The starting design is a 90-residue minibinder that rests two helices, and the loop between them, against a YbjN domain-containing protein from Comamonadaceae. All structures and outcomes here come from computed predictions of the interface, not from measurements.

Target sequence: MKPSTQDLITYLEQNDLKYAQRADNEDMVMLGFSTRRVSLSLLFVCEGRTVQLLCRLPFRAQHAQFNAVKDYFTHVNYLLKSGCFELDMRDGEMNMRSATFLSKERLSAEQAELLLLTVTHTVDEYISGLQDVLFRQETSSTAVNDNLAPLEAGVPPGVLVC

Starting binder: SKELKETIEQILQMLDYIALTLNNETLIESIERLREFVKGKDPEIRKIVNEGLDKILEMHEEGKPVSEMKEVIKEVKEKLEEFLAENEDN

Structure prediction before any mutation:
Amino acid sequence: MKPSTQDLITYLEQNDLKYAQRADNEDMVMLGFSTRRVSLSLLFVCEGRTVQLLCRLPFRAQHAQFNAVKDYFTHVNYLLKSGCFELDMRDGEMNMRSATFLSKERLSAEQAELLLLTVTHTVDEYISGLQDVLFRQETSSTAVNDNLAPLEAGVPPGVLVC
Amino acid sequence: SKELKETIEQILQMLDYIALTLNNETLIESIERLREFVKGKDPEIRKIVNEGLDKILEMHEEGKPVSEMKEVIKEVKEKLEEFLAENEDN
Repeated sequence: MKPSTQDLITYLEQNDLKYAQRADNEDMVMLGFSTRRVSLSLLFVCEGRTVQLLCRLPFRAQHAQFNAVKDYFTHVNYLLKSGCFELDMRDGEMNMRSATFLSKERLSAEQAELLLLTVTHTVDEYISGLQDVLFRQETSSTAVNDNLAPLEAGVPPGVLVC
Repeated sequence: SKELKETIEQILQMLDYIALTLNNETLIESIERLREFVKGKDPEIRKIVNEGLDKILEMHEEGKPVSEMKEVIKEVKEKLEEFLAENEDN
């Protein structure tokens, strides 16, 4: 088990966060986390000089949705201070991912907390817009009068548009 | 019917998401998204979904445990999968 994995587990236990290490890799730590909007599934990946955090989003894009999802993630990612949303073009799986770099292969409690809050806050802020992209309906009347899909042009100020 | 299968799969995903919001402030928003999504779909799909959603809202207002509301979601998913099996020719 890597030192950063132990440091992470110490942080999680001190904050009463339930976790499980993967059976096939003890340096991968699974965690459920509830935000204001949704319960999330998280995976920490502890490596020699990095710790990554992935949130698997609870949707799978169908092939017909790929272009809209790519457009949405491109717009959102431009606004992020760290991390990114990802679309797996092979099967439509979607994630939000971020990482922190380690000094002397050690993870501070502050680093763990910031990584956790950054990923969960980012997902919480943008998951509603993702649902708008995935589950929208279009009628012929809206196609004539709208930009059809631009999140930036037809959306009021302050909405998730680049 | 590939289109029916894709529609049912989307509905199943939206139901799974609702299960993740049962103790969060977005439950009603998530339910209303699914109601809106099914408005243009097969009448039997609309009936199955809306009857389940009405029951979940009633249970939520009565303070029922999350586990009981998840069972309703499971029942709705099962009915949708049965509908798909009965109406899908390969």

On the binder's first helix, Y17 nestles among target residues V38, P58, F59, I127 and Q131. The connecting loop follows the target's backbone around T35 to R37, and the second helix pairs E29 and R33 with the target's R37 and D132, respectively. Binder residues Q10, M14 and F37 gather around the target's F135. Each mutant is made from the parent sequence, meaning the best design so far.

## Mutant 1: positions 14 and 33

The replacements are M to T at position 14 and R to S at position 33. M14 touches target F135, while R33 hydrogen-bonds to target S128, leans on Q131 and forms a salt bridge with D132.

Predicted binding strength is far lower than for the parent sequence, and no reliable pose emerges. The shorter side chains probably give up nonpolar contact and charge pairing, in unknown shares.

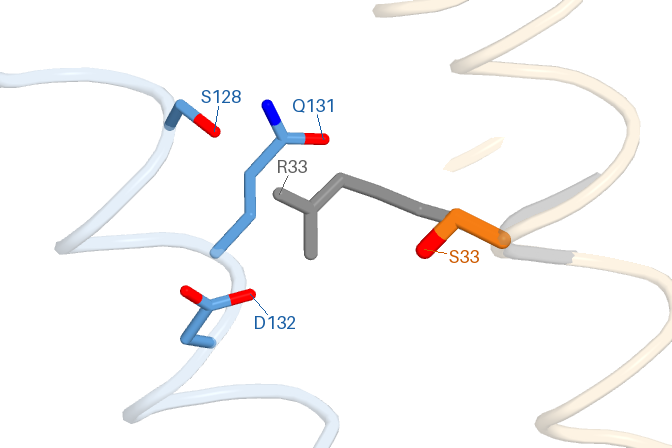
R to S at position 33, overlaid on the parent pose near target S128, Q131 and D132, with the old side chain gray, the new orange and target residues blue. Only one of the repeated predictions is pictured each time, with dashes for its possible hydrogen bonds; the text goes by what most predictions agree on, which may be fewer bonds.

## Mutant 2: positions 13 and 37

This mutant has Q to Y at position 13 and F to I at position 37. Q13 touches target F59 and hydrogen-bonds to R60's backbone; F37 meets target F135 and Q137.

It is predicted to be much the weaker binder and cannot be placed confidently. Tyrosine may not reproduce glutamine's hydrogen bond, and isoleucine lacks the flat ring that faced the target.

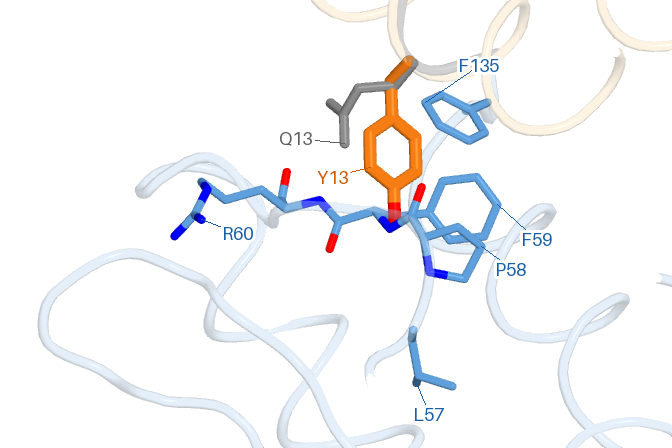
Q to Y at position 13, overlaid on the parent pose near target F59, R60 and F135.

## Mutant 3: positions 20 and 41

Here we have L to Q at position 20 and K to P at position 41. L20 lies against target V38, S39 and P58, with backbone hydrogen bonds to S39. K41 has no steady target contact.

The predicted binding outlook is negative. Q20 keeps the backbone bonds and target P58 but stops packing against V38 and S39, and binder E36 loses its bond to target Q137. Glutamine may be too polar for this patch, although proline could also disturb the binder's loop.

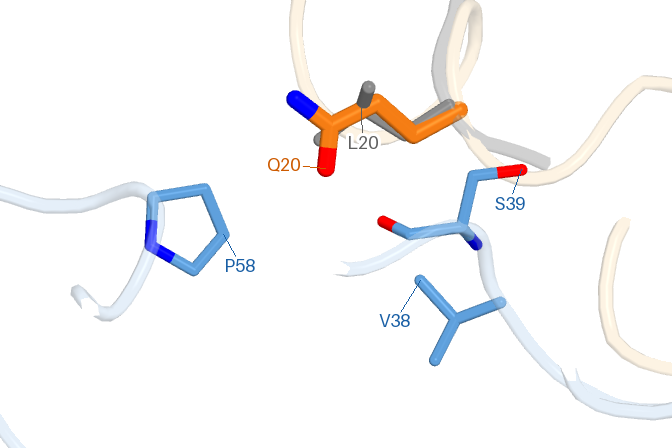
L to Q at position 20, with target V38, S39 and P58.

## Mutant 4: positions 33 and 41

R to S at position 33 now comes with K to L at position 41. Of the old residues, only R33 steadily engages the target, at S128, Q131 and D132.

This sequence is expected to bind far more loosely. S33 only grazes target Q131, and binder T21 and E36 lose contacts too. Serine appears too short to replace arginine's network, though an effect from position 41 cannot be excluded.

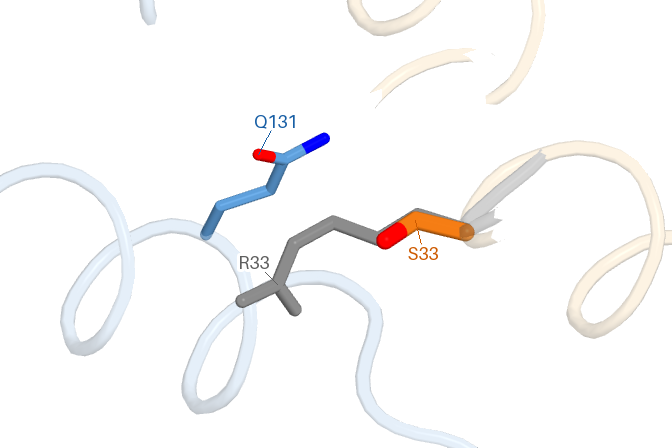
R to S at position 33 beside target Q131, with the parent overlaid on the new pose.

## Mutant 5: positions 17, 20 and 37

The replacements are Y to N at position 17, L to H at position 20 and F to M at position 37. Y17 and L20 cover the target's V38 and P58 patch, and F37 rests on target F135.

In the model, the binder now binds much less readily. The pose shifts: N17 retains only target F59, H20 finds hydrogen bonds to the backbone of target T35 and V38, and M37 still meets target F135. The new polar contacts seemingly cannot repay the lost packing.

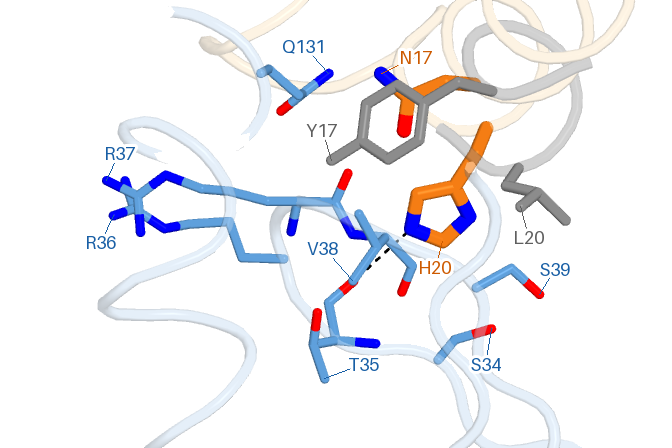
L to H at position 20 and Y to N at position 17, with target S34 through S39 and Q131.

## Mutant 6: positions 26 and 33

This pairs T to E at position 26 with R to N at position 33. T26 touches target R37 and hydrogen-bonds to its backbone, while R33 holds target S128, Q131 and D132.

Computed binding strength falls far below that of the parent sequence. E26 forms a salt bridge with target R37, but the backbone bond disappears, as does binder E29's bridge to that arginine. N33 just brushes target Q131 and R136. One new charge pair probably cannot cover so many losses.

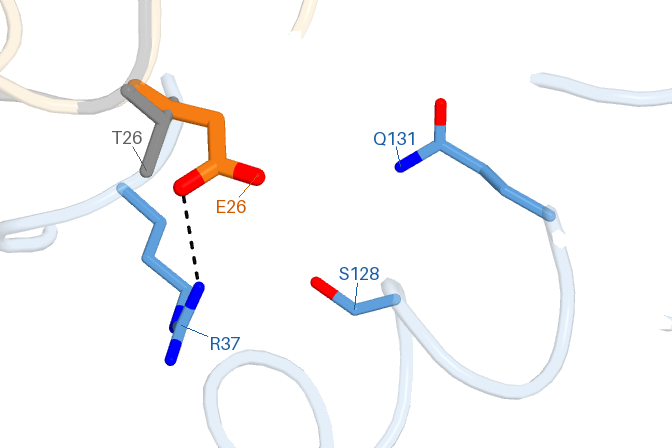
T to E at position 26 near target R37, S128 and Q131, with the parent overlaid on the new pose.

## Mutant 7: positions 9 and 21

Next come E to S at position 9 and T to D at position 21. E9 skims target Q62, and T21 sits against target V38.

The mutant is modelled as a far weaker binder, with no dependable pose. Pressing a charged aspartate against valine is plausibly costly, though the replacements are not tested separately.

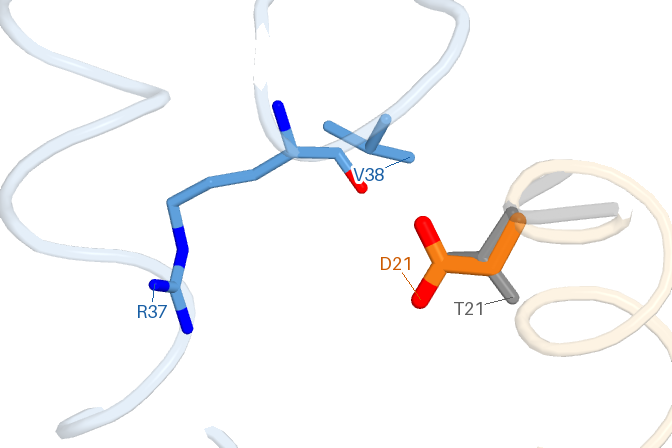
T to D at position 21, overlaid on the parent pose near target R37 and V38.

## Mutant 8: positions 33 and 37

The replacements are R to E at position 33 and F to L at position 37. R33 pairs with target D132, and F37 contacts target F135 and Q137.

The computed binding outlook is strongly negative, and the binder's placement is uncertain. Glutamate would face the target's negative D132 with a like charge, while leucine may fit less well than an aromatic ring.

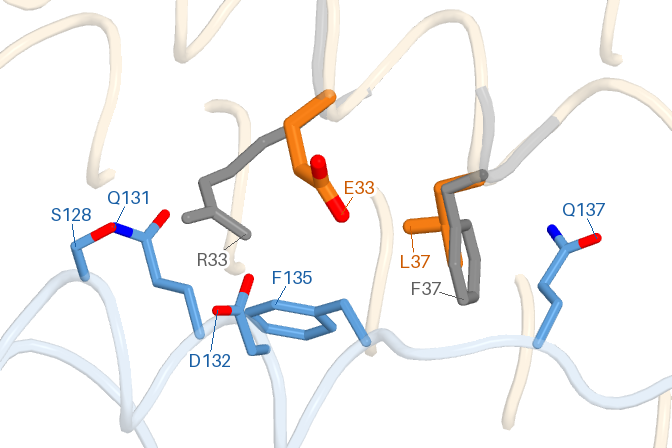
R to E at position 33 and F to L at position 37, overlaid on the parent pose near target D132, F135 and Q137.

## Mutant 9: position 23

A lone replacement, N to D at position 23, alters a loop residue with no lasting target contact.

The sequence is predicted to bind about as tightly as before, and the parent sequence stays. D23 also makes no steady contact, which probably explains why its charge matters little.

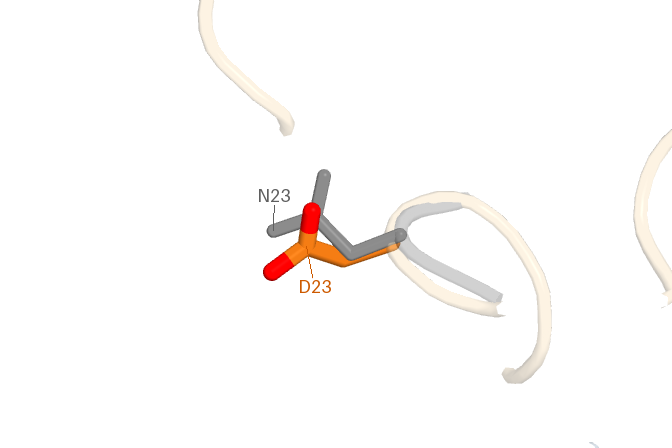
N to D at position 23, with no target residue close enough to show.

## Mutant 10: positions 9 and 14

This mutant carries E to D at position 9 and M to L at position 14. E9 lightly touches target Q62, and M14 rests on target F135.

The binder is now expected to bind more readily, and this becomes the parent sequence. Both new residues keep the old contacts. Elsewhere, binder N24 gains a hydrogen bond to target S34, binder E36 loses its bond, and R33 sits near the target's like-charged R136. Leucine may fit the aromatic surface better, but these mixed changes do not settle the cause.

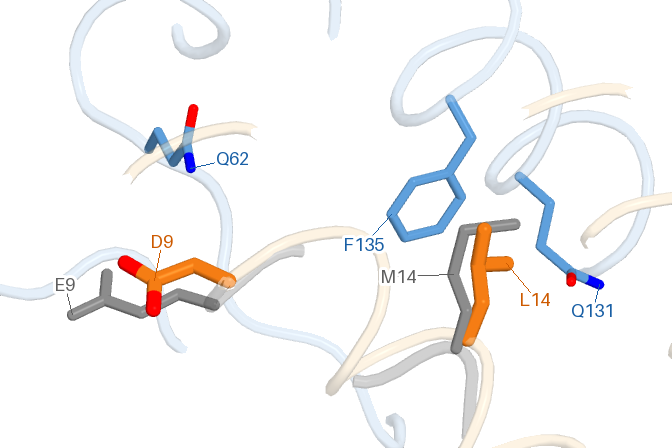
M to L at position 14 and E to D at position 9, with target Q62, Q131 and F135.

## Mutant 11: positions 6 and 37

Here the replacements are E to D at position 6 and F to Y at position 37. In the current parent sequence, E6 grazes target Q62 and F37 lies against target F135.

Predicted binding strength seems level with the parent sequence, so neither is kept. D6 packs against target Q62 and makes a backbone hydrogen bond to it. Y37 preserves the contact with target F135, suggesting that either ring can serve.

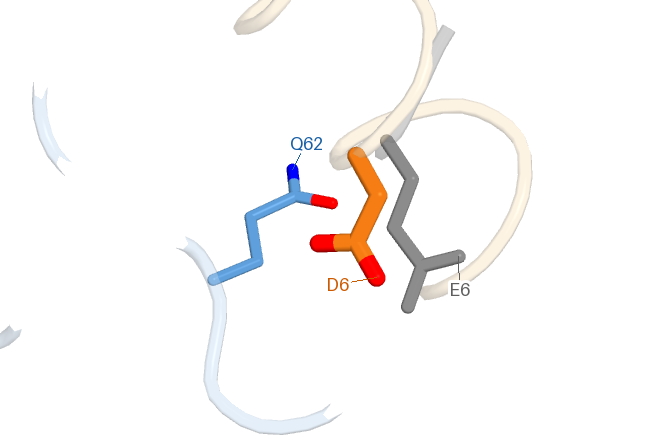
E to D at position 6, with target Q62.

## Mutant 12: positions 5, 23 and 58

This combines K to A at position 5, N to E at position 23 and E to K at position 58. The old residues, in the first helix, loop and third helix, make no steady target contact.

The mutant is predicted to be the stronger binder, and all three replacements carry forward. The new residues also stay off the target, but binder R33 no longer sits close to target R136. Eased repulsion or a steadier fold might contribute; direct contacts do not explain the gain.

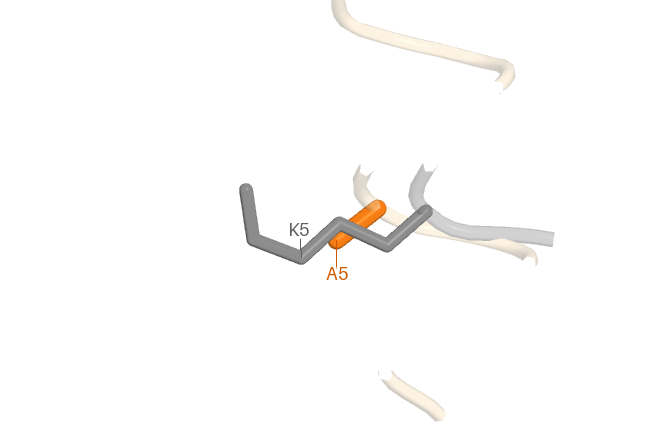
K to A at position 5, with no target residue near enough to draw.

## Mutant 13: position 26

The only replacement is T to G at position 26. At the start of the second helix, T26 packs against target R37 and hydrogen-bonds to its backbone.

The predicted binding outlook is positive, and glycine joins the parent sequence. G26 makes a backbone-to-backbone hydrogen bond with target R37. Binder N24 switches a bond from target S34 to S39, while binder E6 and Q10 lose contacts with target Q62. Removing the side chain may let the two backbones meet more comfortably.

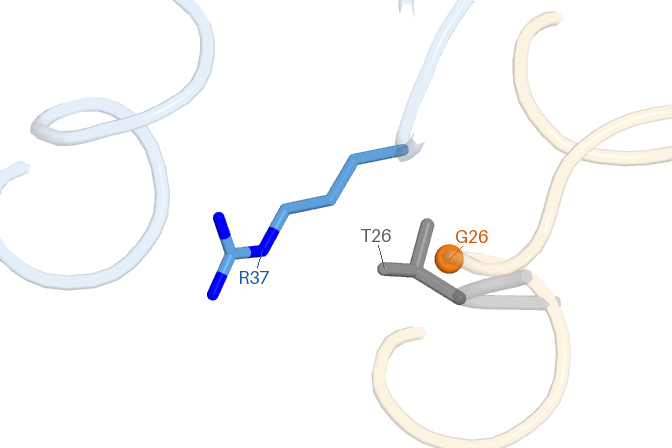
T to G at position 26, with target R37.

## Mutant 14: positions 10, 17 and 25

The replacements are Q to N at position 10, Y to W at position 17 and E to K at position 25. Q10 touches target F135 and bonds to L134's backbone, Y17 fills the patch around target F59, and E25 forms a salt bridge with target R36.

This sequence is modelled to bind more loosely. W17 keeps tyrosine's partners, but N10 loses the hydrogen bond and K25 puts a positive charge beside target R36. Shorter reach and repulsion are plausible causes, though the larger ring could also contribute.

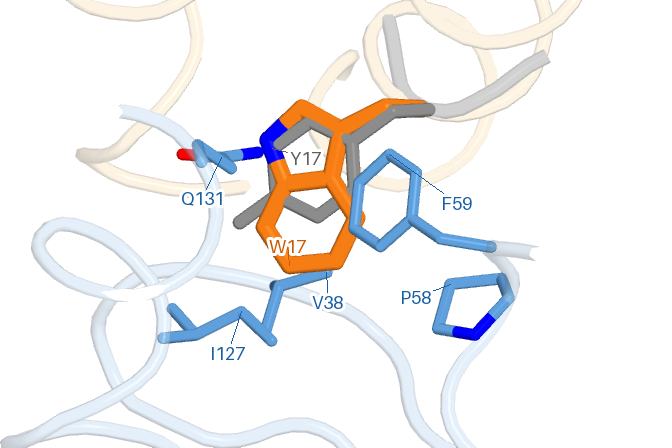
Y to W at position 17, with target V38, P58, F59, I127 and Q131.

## Mutant 15: positions 9 and 33

This mutant has D to K at position 9 and R to G at position 33. D9 hardly reaches target Q62, whereas R33 engages target S128, Q131 and D132.

The binder is now predicted to bind far less readily. K9 remains peripheral, and G33 keeps only a faint contact with target Q131. The result fits the loss of arginine's network and perhaps a loosened helix, with the charge reversal's share unknown.

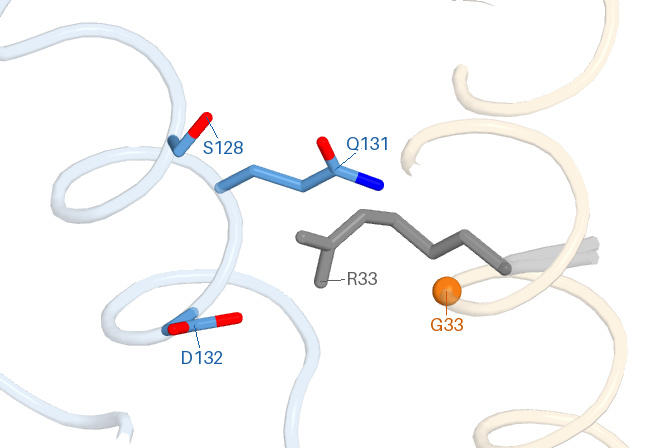
R to G at position 33, with target S128, Q131 and D132.

## Mutant 16: positions 10, 13 and 29

Here we have Q to I at position 10, Q to W at position 13 and E to T at position 29. The glutamines hydrogen-bond to the target backbone at L134 and R60, and E29 links to target R37 and S128.

Computed binding strength is far lower than for the parent sequence, with no trustworthy pose. The new side chains probably lack the reach or chemistry to maintain those polar links.

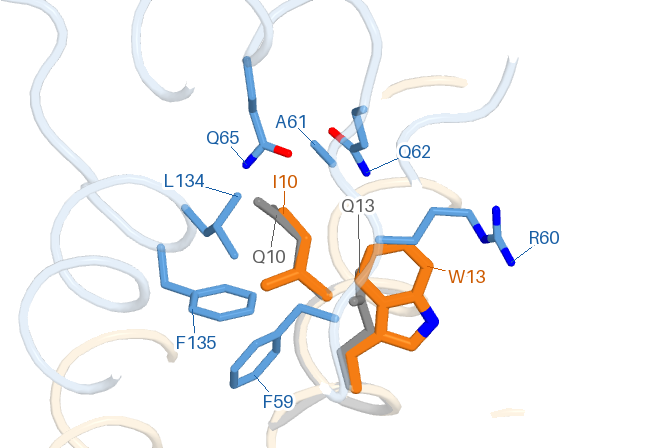
Q to W at position 13 and Q to I at position 10, overlaid on the parent pose near target F59, R60, L134 and F135.

## Mutant 17: positions 6, 14 and 37

The replacements are E to R at position 6, L to F at position 14 and F to I at position 37. E6 brushes target Q62, L14 and F37 flank target F135, and F37 also contacts target Q137.

The mutant is expected to be much the weaker binder. R6 packs against target Q62 and F14 adds target Q131, but I37 loses target Q137 and binder E29 loses its bond to target S128. Redistributing bulk around target F135 may unseat the second helix.

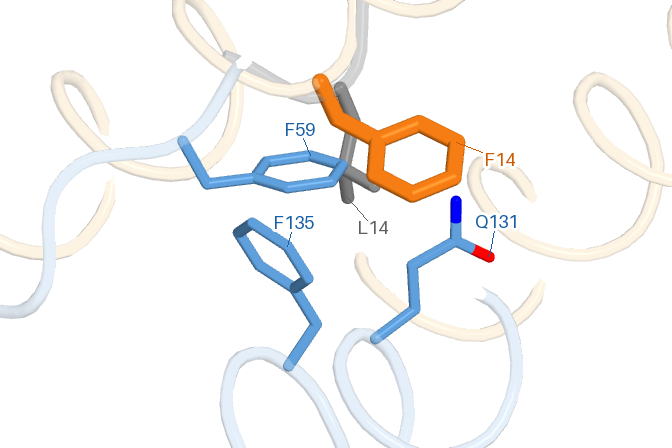
L to F at position 14, with target F59, Q131 and F135.

## What this target wants

The best design is mutant 13, predicted to bind far better than the start, with a confidently modelled interface. It carries K to A at position 5, E to D at 9, M to L at 14, N to E at 23, T to G at 26 and E to K at 58.

Final binder: SKELAETIDQILQLLDYIALTLENEGLIESIERLREFVKGKDPEIRKIVNEGLDKILKMHEEGKPVSEMKEVIKEVKEKLEEFLAENEDN

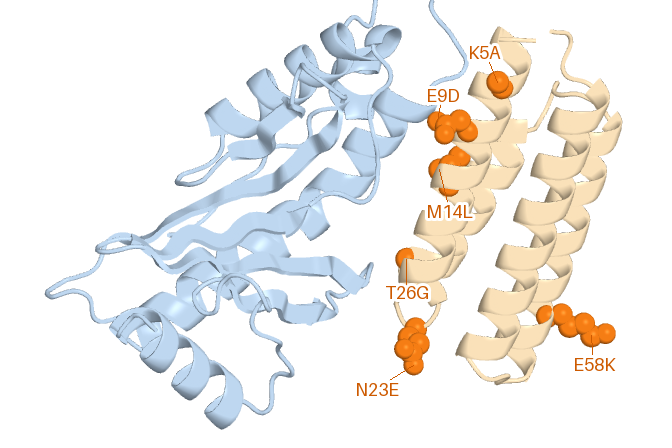
The final complex, with the target pale blue, the binder pale orange and side chains that differ from the start as orange spheres.

The predictions favor nonpolar cover for two target patches: binder Y17, L20 and T21 over the region around V38 and P58, and binder L14 with an aromatic F or Y at position 37 against F135. Around these, they favor glutamines at positions 10 and 13 to reach the target's backbone, and N24 and a tiny G26 along its loop. The preferred charges are complementary, with binder E25, E29 and R33 facing target R36, R37 and D132.

They argue most consistently against replacing R33, since every mutant that does so fares far worse. They also disfavor losing the ring at 17 or 37, polar replacements at 20, a negative charge at 21 and a positive one at 25. These warnings are inferred from combined replacements; glycine at position 26 is the only predicted gain traced to a single change.